# Substitutions in a minibinder against a PUB domain-containing protein

The target is a PUB domain-containing protein from a bony vertebrate, and the sequence may cover just one domain. The site spans helices and loops, with nonpolar side chains interspersed among charged ones.

Target sequence: MASLPLPLAVKYSQISAEAMVRENCAGANHTEKLSTALNILEKYGCNLVSPSRPRYWRTVKHNNPVFRATVDSIQGGRAVLYLYGYANQQADGLSFPDDVLEPDTQKVAAVTLEVMCLRLELDLLIKVLRLPQ

Starting minibinder, 71 residues: MSRRLRRRVRRVLREFIREMERMFYELENLEWFRNFDPEVREELLERFLASLADLLRAFARIVRRLRRRRR

The two are predicted to dock like this:
């Protein structure tokens, strides 16, 4: 009989969730900032796997106001984009390598679900931190 | 546990459950999620549900700790 993986042991196998929390969550305001950035990363992931994928899906521009204010304002945001496939750093942004014709939709979906789960965990943490002692 | 603390803990739990329900509704209505091969979709959902179960267990530990610390 083959050994089955333990589903409960594979909570964050794609993203470095512990590092993201450690590096970004000095307090409730920083935790909310990370949660907002994760919400935007969910949208990047959903867009890549969508049949109606945006026209300029291959590149995230550094000067994009939403990117600058959210994803790029936290530690580890670009690492999630790397996992989606934005492996080339250019002067004006992050892009898919030219020889990649399409995103790996199964991989992107898995990363996106982990991002969603981490956001839920952070939203719970924020609410718990506001409980009286 | 004080009445005020119990009320706040219940509020946090209620809001978390609502966020979980919203996320499930969003997943069920995402075109890309519905278009996956059923076996892949089931595996992804199982992993997601396992993560939520871990979060609920973590919340329960926090509540028990708050009960003990009121002494």
């Amino acid at each position: 009989m083959a050994s089955l993986p333990l589903p409960l042991a594979v909570k964050y196998s794609q993203i470095s969730a512990e590092a993201m929390v450690r590096e970004n969550c000095a307090g409730a305001n920083h935790t909310e900032k990370l949660s907002t950035a994760l919400n935007i990363l969910e949208k990047y992931g959903c867009n890549l796997v969508s049949p109606s994928r945006p026209r300029y899906w291959r590149t995230v521009k550094h000067n994009n106001p939403v990117f600058r204010a959210t994803v790029d304002s936290i530690q580890g945001g670009r690492a999630v984009l790397y996992l989606y496939g934005y492996a080339n750093q250019q002067a004006d942004g992050l892009s898919f390598p030219d020889d990649v014709l399409e995103p790996d939709t199964q991989k992107v979906a898995a990363v996106t679900l982990e991002v969603m789960c981490l956001r839920l965990e952070l939203d719970l943490l924020i609410k718990v931190l506001r409980l009286p002692q | 546990m004080s009445r005020r603390l119990r009320r706040r803990v219940r509020r946090v739990l209620r809001e978390f459950i609502r966020e979980m329900e919203r996320m499930f509704y969003e997943l069920e209505n995402l075109e890309w999620f519905r278009n996956f091969d059923p076996e892949v979709r089931e595996e992804l959902l199982e992993r997601f549900l396992a993560s939520l179960a871990d979060l609920l267990r973590a919340f329960a530990r926090i509540v028990r700790r708050l009960r003990r610390r009121r002494r």

All structures and effects on binding are computed, not measured. Each step alters the running best, and residues belong to the binder unless marked as the target's.

## Step 1: Glu26Arg and Leu55Ile

Q: The starting design has no reliable placement on the target, so its contacts are unknown. What do Glu26Arg in helix 1 and Leu55Ile in helix 3 do?

A: Predicted affinity is far higher, and both enter the running best. Arg26 forms a salt bridge with target Glu42, while Ile55 rests against target Val10 and Glu121. Charge pairing and a better-fitting branched side chain may both contribute.

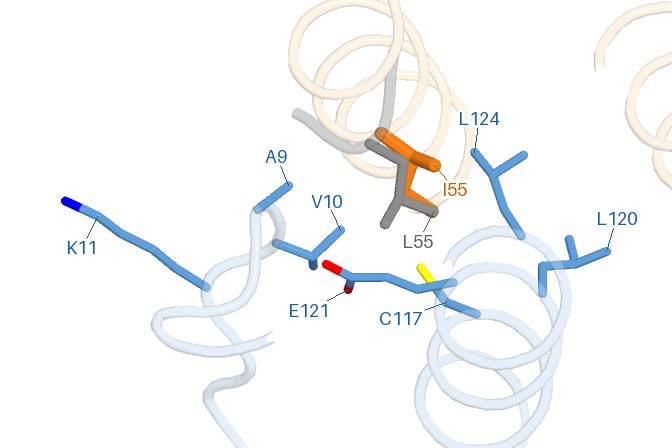
Leu55Ile with target Val10, Cys117 and Glu121, showing the old side chain in gray, the new in orange and target residues in blue. Throughout, dashed lines are the polar contacts of just the one model drawn; only those that persist from model to model count as bonds in the text.

## Step 2: Arg8Lys and Asp54Ser

Q: Arg8 in helix 1 lies against target Pro132, and Asp54 in helix 3 grazes target Ala9 and Val10. What follows from Arg8Lys and Asp54Ser?

A: Predicted affinity is about the same, and neither is kept. Lys8 preserves the charge and the proline contact, while Ser54 meets target Lys11.

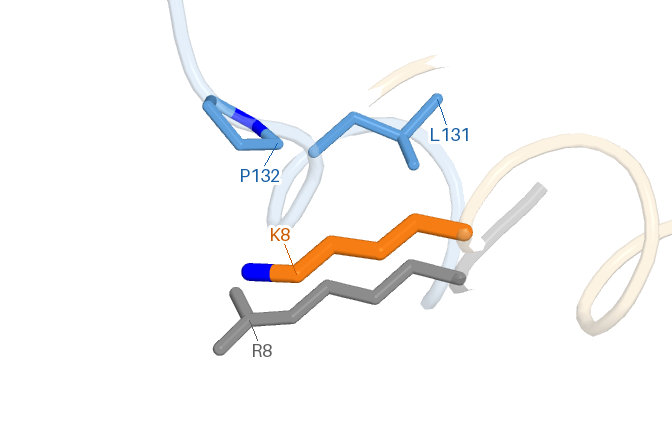
Arg8Lys beside target Leu131 and Pro132.

## Step 3: Glu15Tyr and Asp54Leu

Q: Glu15 in helix 1 forms a salt bridge with target Lys127, while Asp54 makes only glancing contact. How do Glu15Tyr and Asp54Leu fare?

A: They are predicted to destabilize the complex greatly and are dropped. Tyr15 lies against target Asp123 and Lys127, and Leu54 against target Lys11. Positions 15 and 19 both lose their salt bridges to target Lys127, a plausible cost even though Glu19 now pairs with target Arg119.

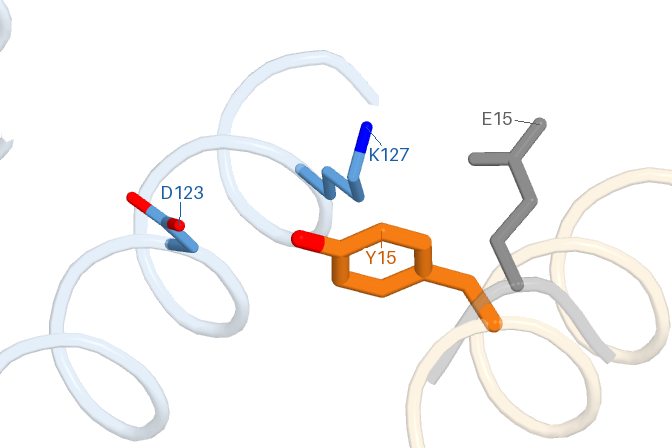
Glu15Tyr with target Asp123 and Lys127.

## Step 4: Phe48Leu

Q: Phe48 in helix 3 covers target Leu113 and Cys117. What does Phe48Leu do?

A: Predicted affinity hardly moves, so Phe48 stays. Leu48 only brushes target Cys117, but new contacts from Glu19 and Leu27 may compensate.

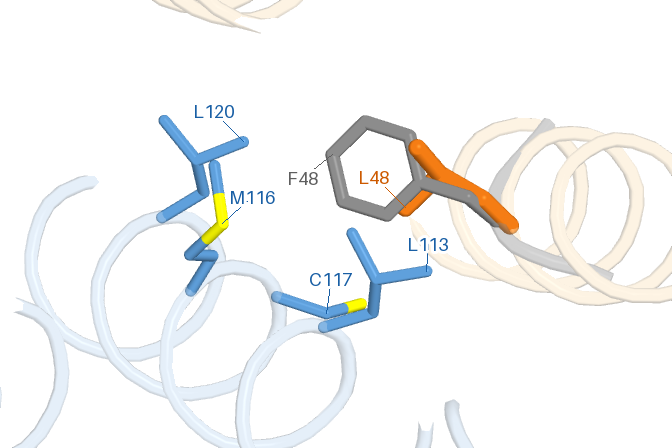
Phe48Leu with target Leu113, Met116, Cys117 and Leu120.

## Step 5: Arg8Glu and Phe36Tyr

Q: Arg8 touches target Pro132, and the loop residue Phe36 sits on target Thr105, Gln106 and Ala109. What about Arg8Glu with Phe36Tyr?

A: Predicted affinity is lower, and the pair is set aside. Glu8 keeps the proline contact, and Tyr36 hydrogen-bonds to the backbone of target Thr105 and Gln106. Those bonds may not repay stripping water from the hydroxyl, or the charge reversal may be responsible.

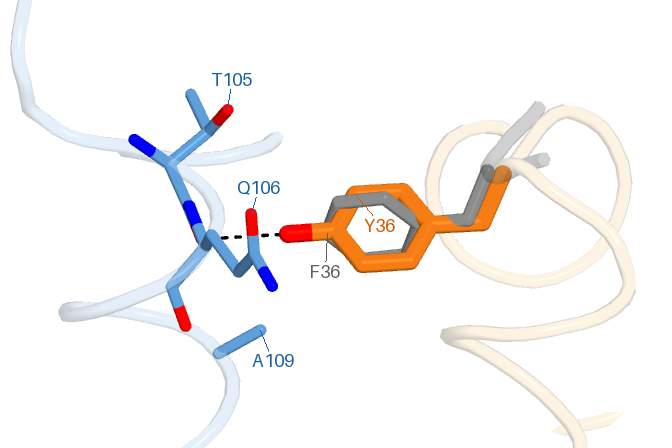
Phe36Tyr with target Thr105, Gln106 and Ala109.

## Step 6: Arg26Glu and Arg70Gln

Q: Arg26 pairs with target Glu42, and Arg70 in helix 3 hydrogen-bonds to the backbone of target Gln133. What happens with Arg26Glu and Arg70Gln?

A: Both arginines stay, as predicted affinity is much lower. Neither new residue holds a steady contact. Target Glu42 probably repels Glu26, though the lost hydrogen bond could also matter.

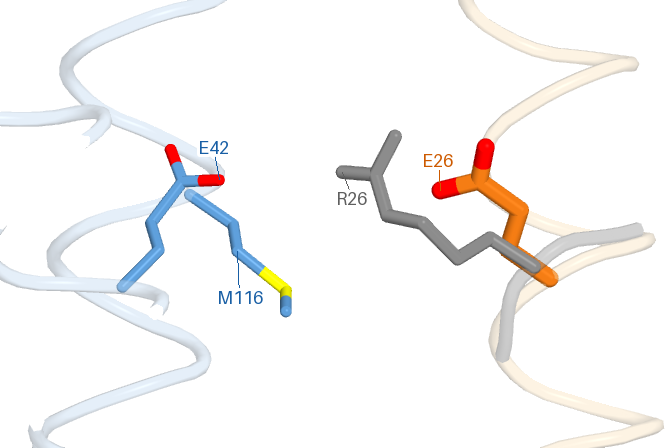
Arg26Glu with target Glu42 and Met116.

## Step 7: Phe59Leu

Q: Phe59 in helix 3 rests on target Leu124 and Val128. How does Phe59Leu fare?

A: It is predicted to destabilize the complex severely and is discarded. Leu59 retains target Leu124 but loses target Val128, suggesting that the larger ring is needed to span this hydrophobic patch.

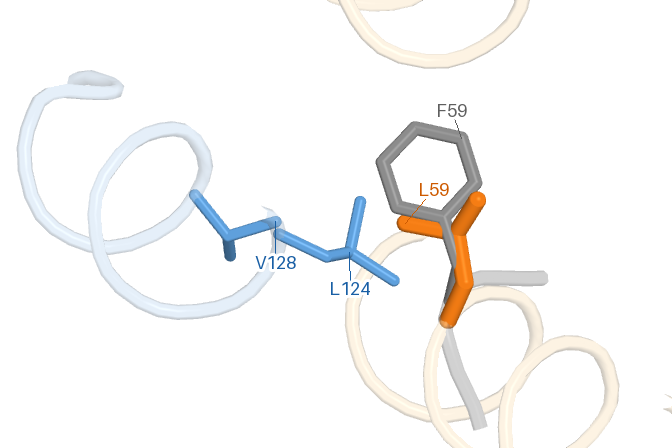
Phe59Leu with target Leu124 and Val128.

## Step 8: Val12Ala and Arg70Asp

Q: Val12 in helix 1 leans on target Lys127, and Arg70 bonds to target Gln133. What do Val12Ala and Arg70Asp bring?

A: Predicted affinity is lower, so neither is adopted. Ala12 still touches the lysine, while Asp70 has no lasting partner. Less nonpolar bulk or the missing backbone bond could explain the decline.

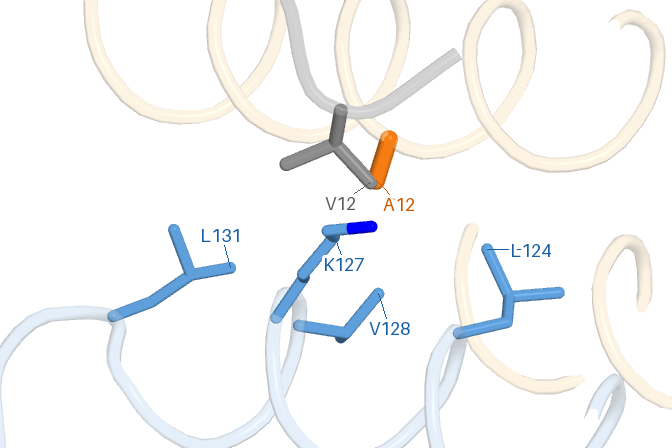
Val12Ala among target Leu124, Lys127, Val128 and Leu131.

## Step 9: Phe36Met

Q: Phe36 contacts target Thr105, Gln106 and Ala109. What is the effect of Phe36Met?

A: Predicted affinity is far lower, and Phe36 remains. Met36 merely skims target Ala109. A flexible chain seems a poor substitute for a broad, flat ring here.

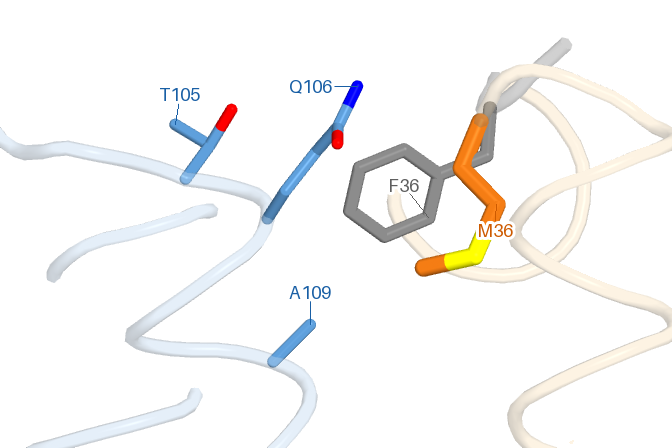
Phe36Met with target Thr105, Gln106 and Ala109.

## Step 10: Glu19Asn and Trp32Tyr

Q: Glu19 in helix 1 pairs with target Lys127, close to target Asp123. Trp32 in helix 2 covers target Cys46, Val49, Ser50 and Ala109. What follows from Glu19Asn and Trp32Tyr?

A: They are predicted to destabilize the complex greatly and are rejected. The binder can no longer be placed reliably, so new contacts are unknown. Losing the charge, shrinking the ring or both may be the cause.

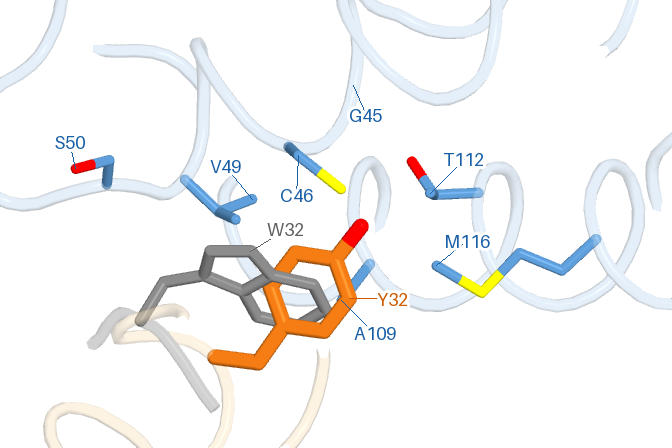
Trp32Tyr with target Cys46, Val49, Ser50 and Ala109.

## Step 11: Arg26Leu and Ile55Leu

Q: Arg26 pairs with target Glu42, and Ile55 touches target Val10 and Glu121. How do Arg26Leu and Ile55Leu fare?

A: Predicted affinity is much lower, and the running best stands. The binder's placement is uncertain, and Leu26 cannot form a salt bridge. Step 6 loses that bridge yet keeps a defined placement, hinting that isoleucine's shape at position 55 also matters.

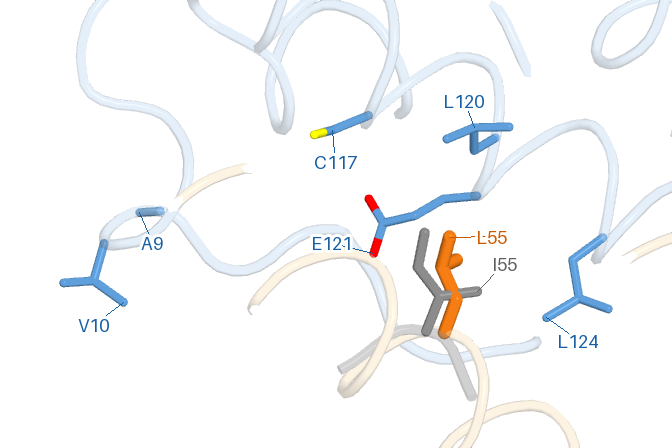
Ile55Leu with target Val10, Cys117 and Glu121.

## Step 12: Ala58Asp

Q: Ala58 in helix 3 just reaches target Ala9. What does Ala58Asp do?

A: It is predicted to stabilize the complex and joins the running best. Asp58 forms a salt bridge with target Lys11. This apparently outweighs both the like charge of nearby target Glu121 and the loss of Glu19's salt bridge.

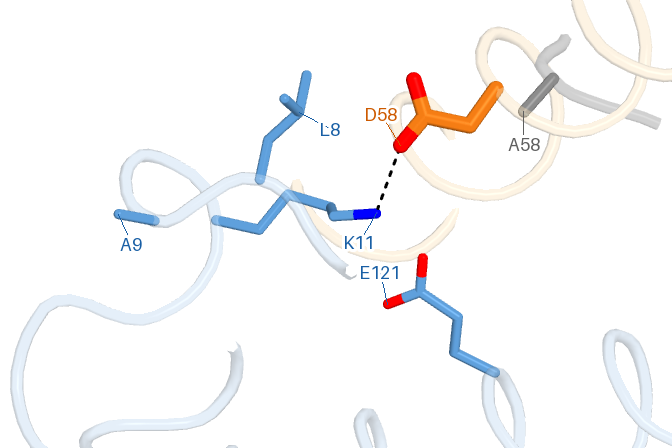
Ala58Asp with target Leu8, Ala9, Lys11 and Glu121.

## Step 13: Leu30Phe and Val63Ala

Q: Neither Leu30 in a loop nor Val63 in helix 3 touches the target consistently. What comes of Leu30Phe and Val63Ala?

A: Predicted affinity is essentially unchanged, and the pair is not kept. Phe30 reaches target Cys46 and Met116, while Ala63 stays off the interface. The added contacts bring no evident net gain.

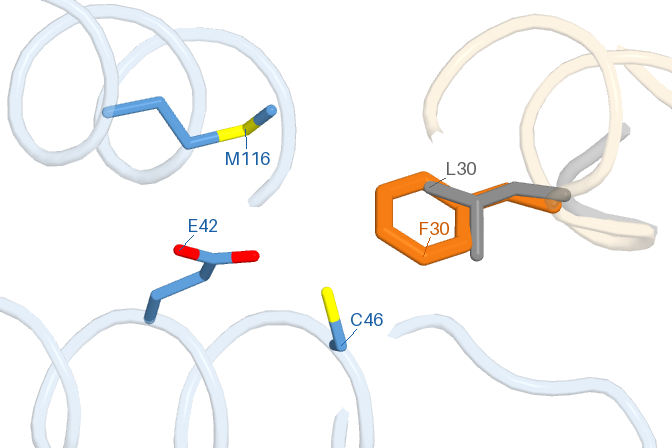
Leu30Phe with target Glu42, Cys46 and Met116.

## Step 14: Arg47Leu and Phe48Tyr

Q: In helix 3, Arg47 grazes target Ser13, and Phe48 covers target Leu113 and Cys117. What about Arg47Leu with Phe48Tyr?

A: The pair is dropped, with far lower predicted affinity. Leu47 brushes target Leu113, and Tyr48 keeps the ring's partners. These contacts do not explain the loss, though burying a hydroxyl or removing a charge might.

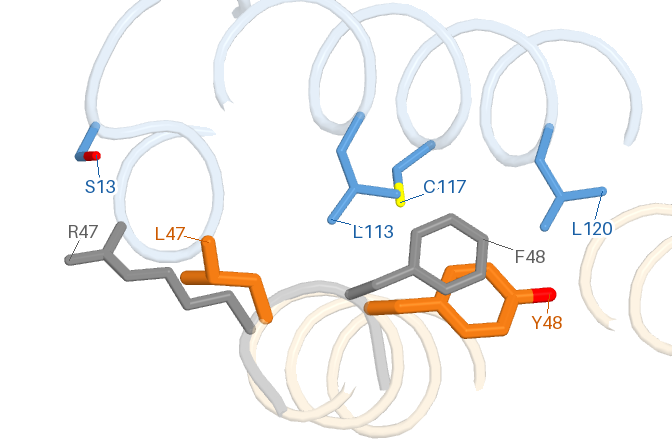
Arg47Leu and Phe48Tyr with target Ser13, Leu113, Cys117 and Leu120.

## Step 15: Val12Ser and Glu15Val

Q: Val12 and Glu15 both lie against target Lys127 in the running best. What do Val12Ser and Glu15Val do?

A: They are predicted to destabilize the complex and are left out. Both new residues only graze the lysine, and Ser12 also skims target Leu124 and Val128. The smaller side chains probably fit more loosely.

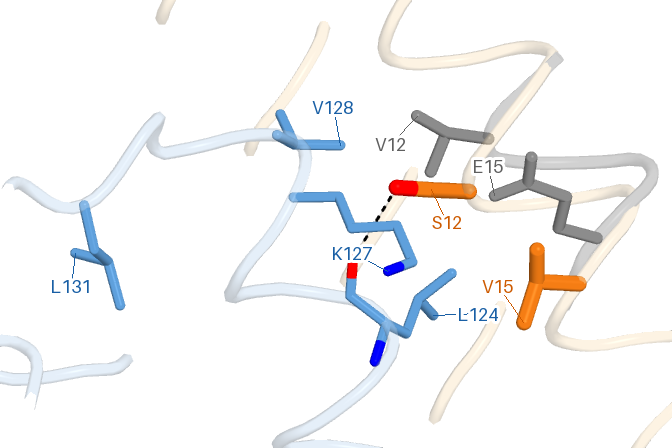
Val12Ser and Glu15Val with target Leu124, Lys127, Val128 and Leu131.

## Step 16: Phe59Leu

Q: With Asp58 in place, Phe59 still spans target Leu124 and Val128. How does Phe59Leu fare in this setting?

A: Predicted affinity is again far lower, so Phe59 stays. Leu59 misses target Val128 as before, supporting the idea that the ring's reach matters.

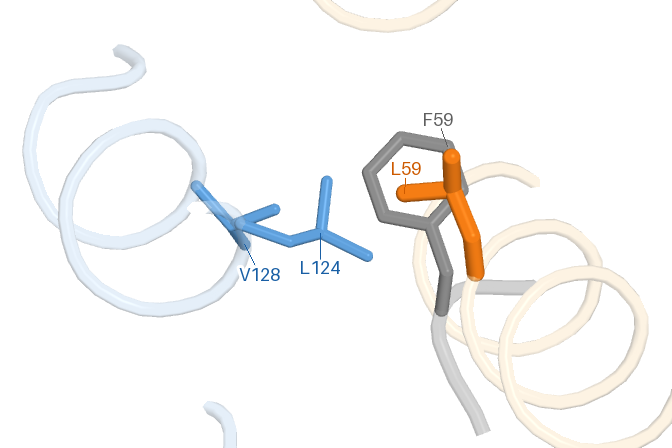
Phe59Leu beside target Leu124 and Val128.

## Step 17: Arg8Leu and Arg26Ile

Q: Arg8 touches target Pro132, and Arg26 pairs with target Glu42. What results from Arg8Leu and Arg26Ile?

A: They are predicted to destabilize the complex sharply, and neither is retained. Leu8 brushes target Leu131, and Ile26 finds no steady partner. The lost salt bridge is a likely cause, although position 26 never changes alone.

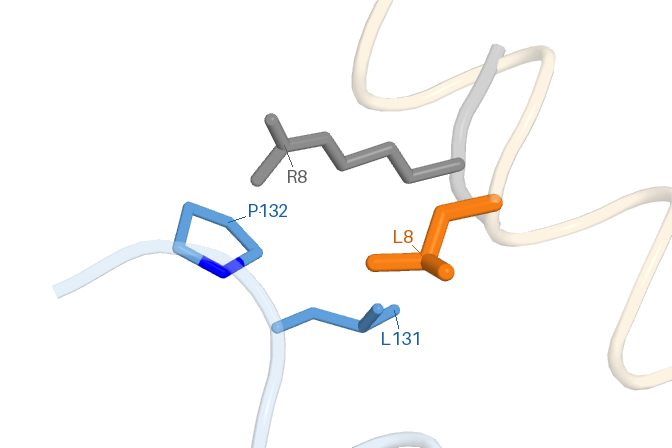
Arg8Leu with target Leu131 and Pro132.

## Step 18: Leu30Phe and Ser51Ile

Q: Leu30 lacks a steady contact, and Ser51 in helix 3 hydrogen-bonds to the backbone of target Lys11. What happens with Leu30Phe and Ser51Ile?

A: Predicted affinity is higher, and both are carried forward. Phe30 meets target Cys46 and Met116, Ile51 settles against target Tyr12 and Cys117, and Glu19 regains its salt bridge. Step 13 hints that Ile51's nonpolar contacts supply the gain, but Val63Ala could mask a benefit from Phe30 there.

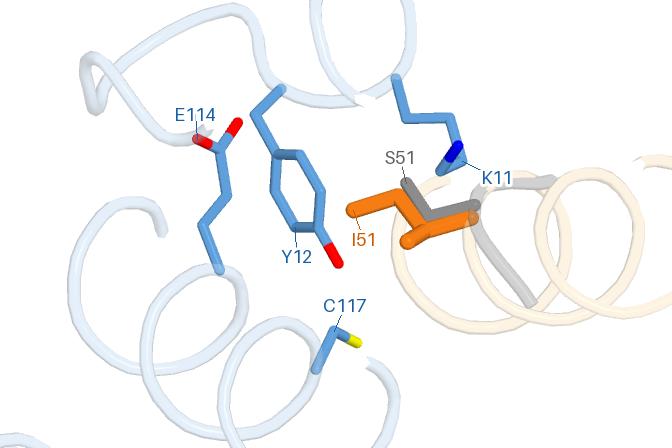
Ser51Ile with target Lys11, Tyr12, Glu114 and Cys117.

## The overall best design

The best design carries Glu26Arg, Leu30Phe, Ser51Ile, Leu55Ile and Ala58Asp. Its predicted affinity is far higher than the starting design's, and its interface is modelled with confidence.

Final sequence: MSRRLRRRVRRVLREFIREMERMFYRLENFEWFRNFDPEVREELLERFLAILADILRDFARIVRRLRRRRR

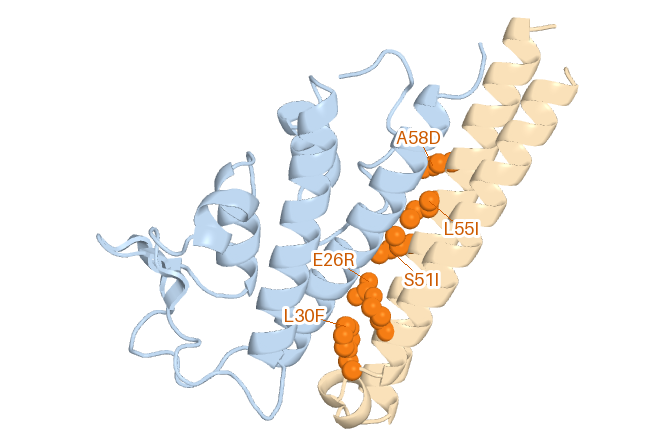
The whole final complex, with the target pale blue, the binder pale orange and side chains that differ from the start as orange spheres.

## What this target wants from a binder

The predictions most clearly favor aromatic rings at two positions: Phe36 against target Thr105, Gln106 and Ala109, and Phe59 across target Leu124 and Val128. Paired substitutions give less direct support for a large ring at 32 and branched nonpolar side chains at 12, 51 and 55. Position 48 tolerates phenylalanine or leucine.

They also favor complementary charges: Asp58 opposite target Lys11 and, again from paired substitutions, Arg26 opposite target Glu42 and Glu15 and Glu19 near target Lys127. Arg70's backbone hydrogen bond may help too.

The predictions argue against leucine at 59, methionine at 36, and acidic or nonpolar residues at 26. More tentatively, they discourage shrinking Val12 or putting tyrosine at 36 or 48.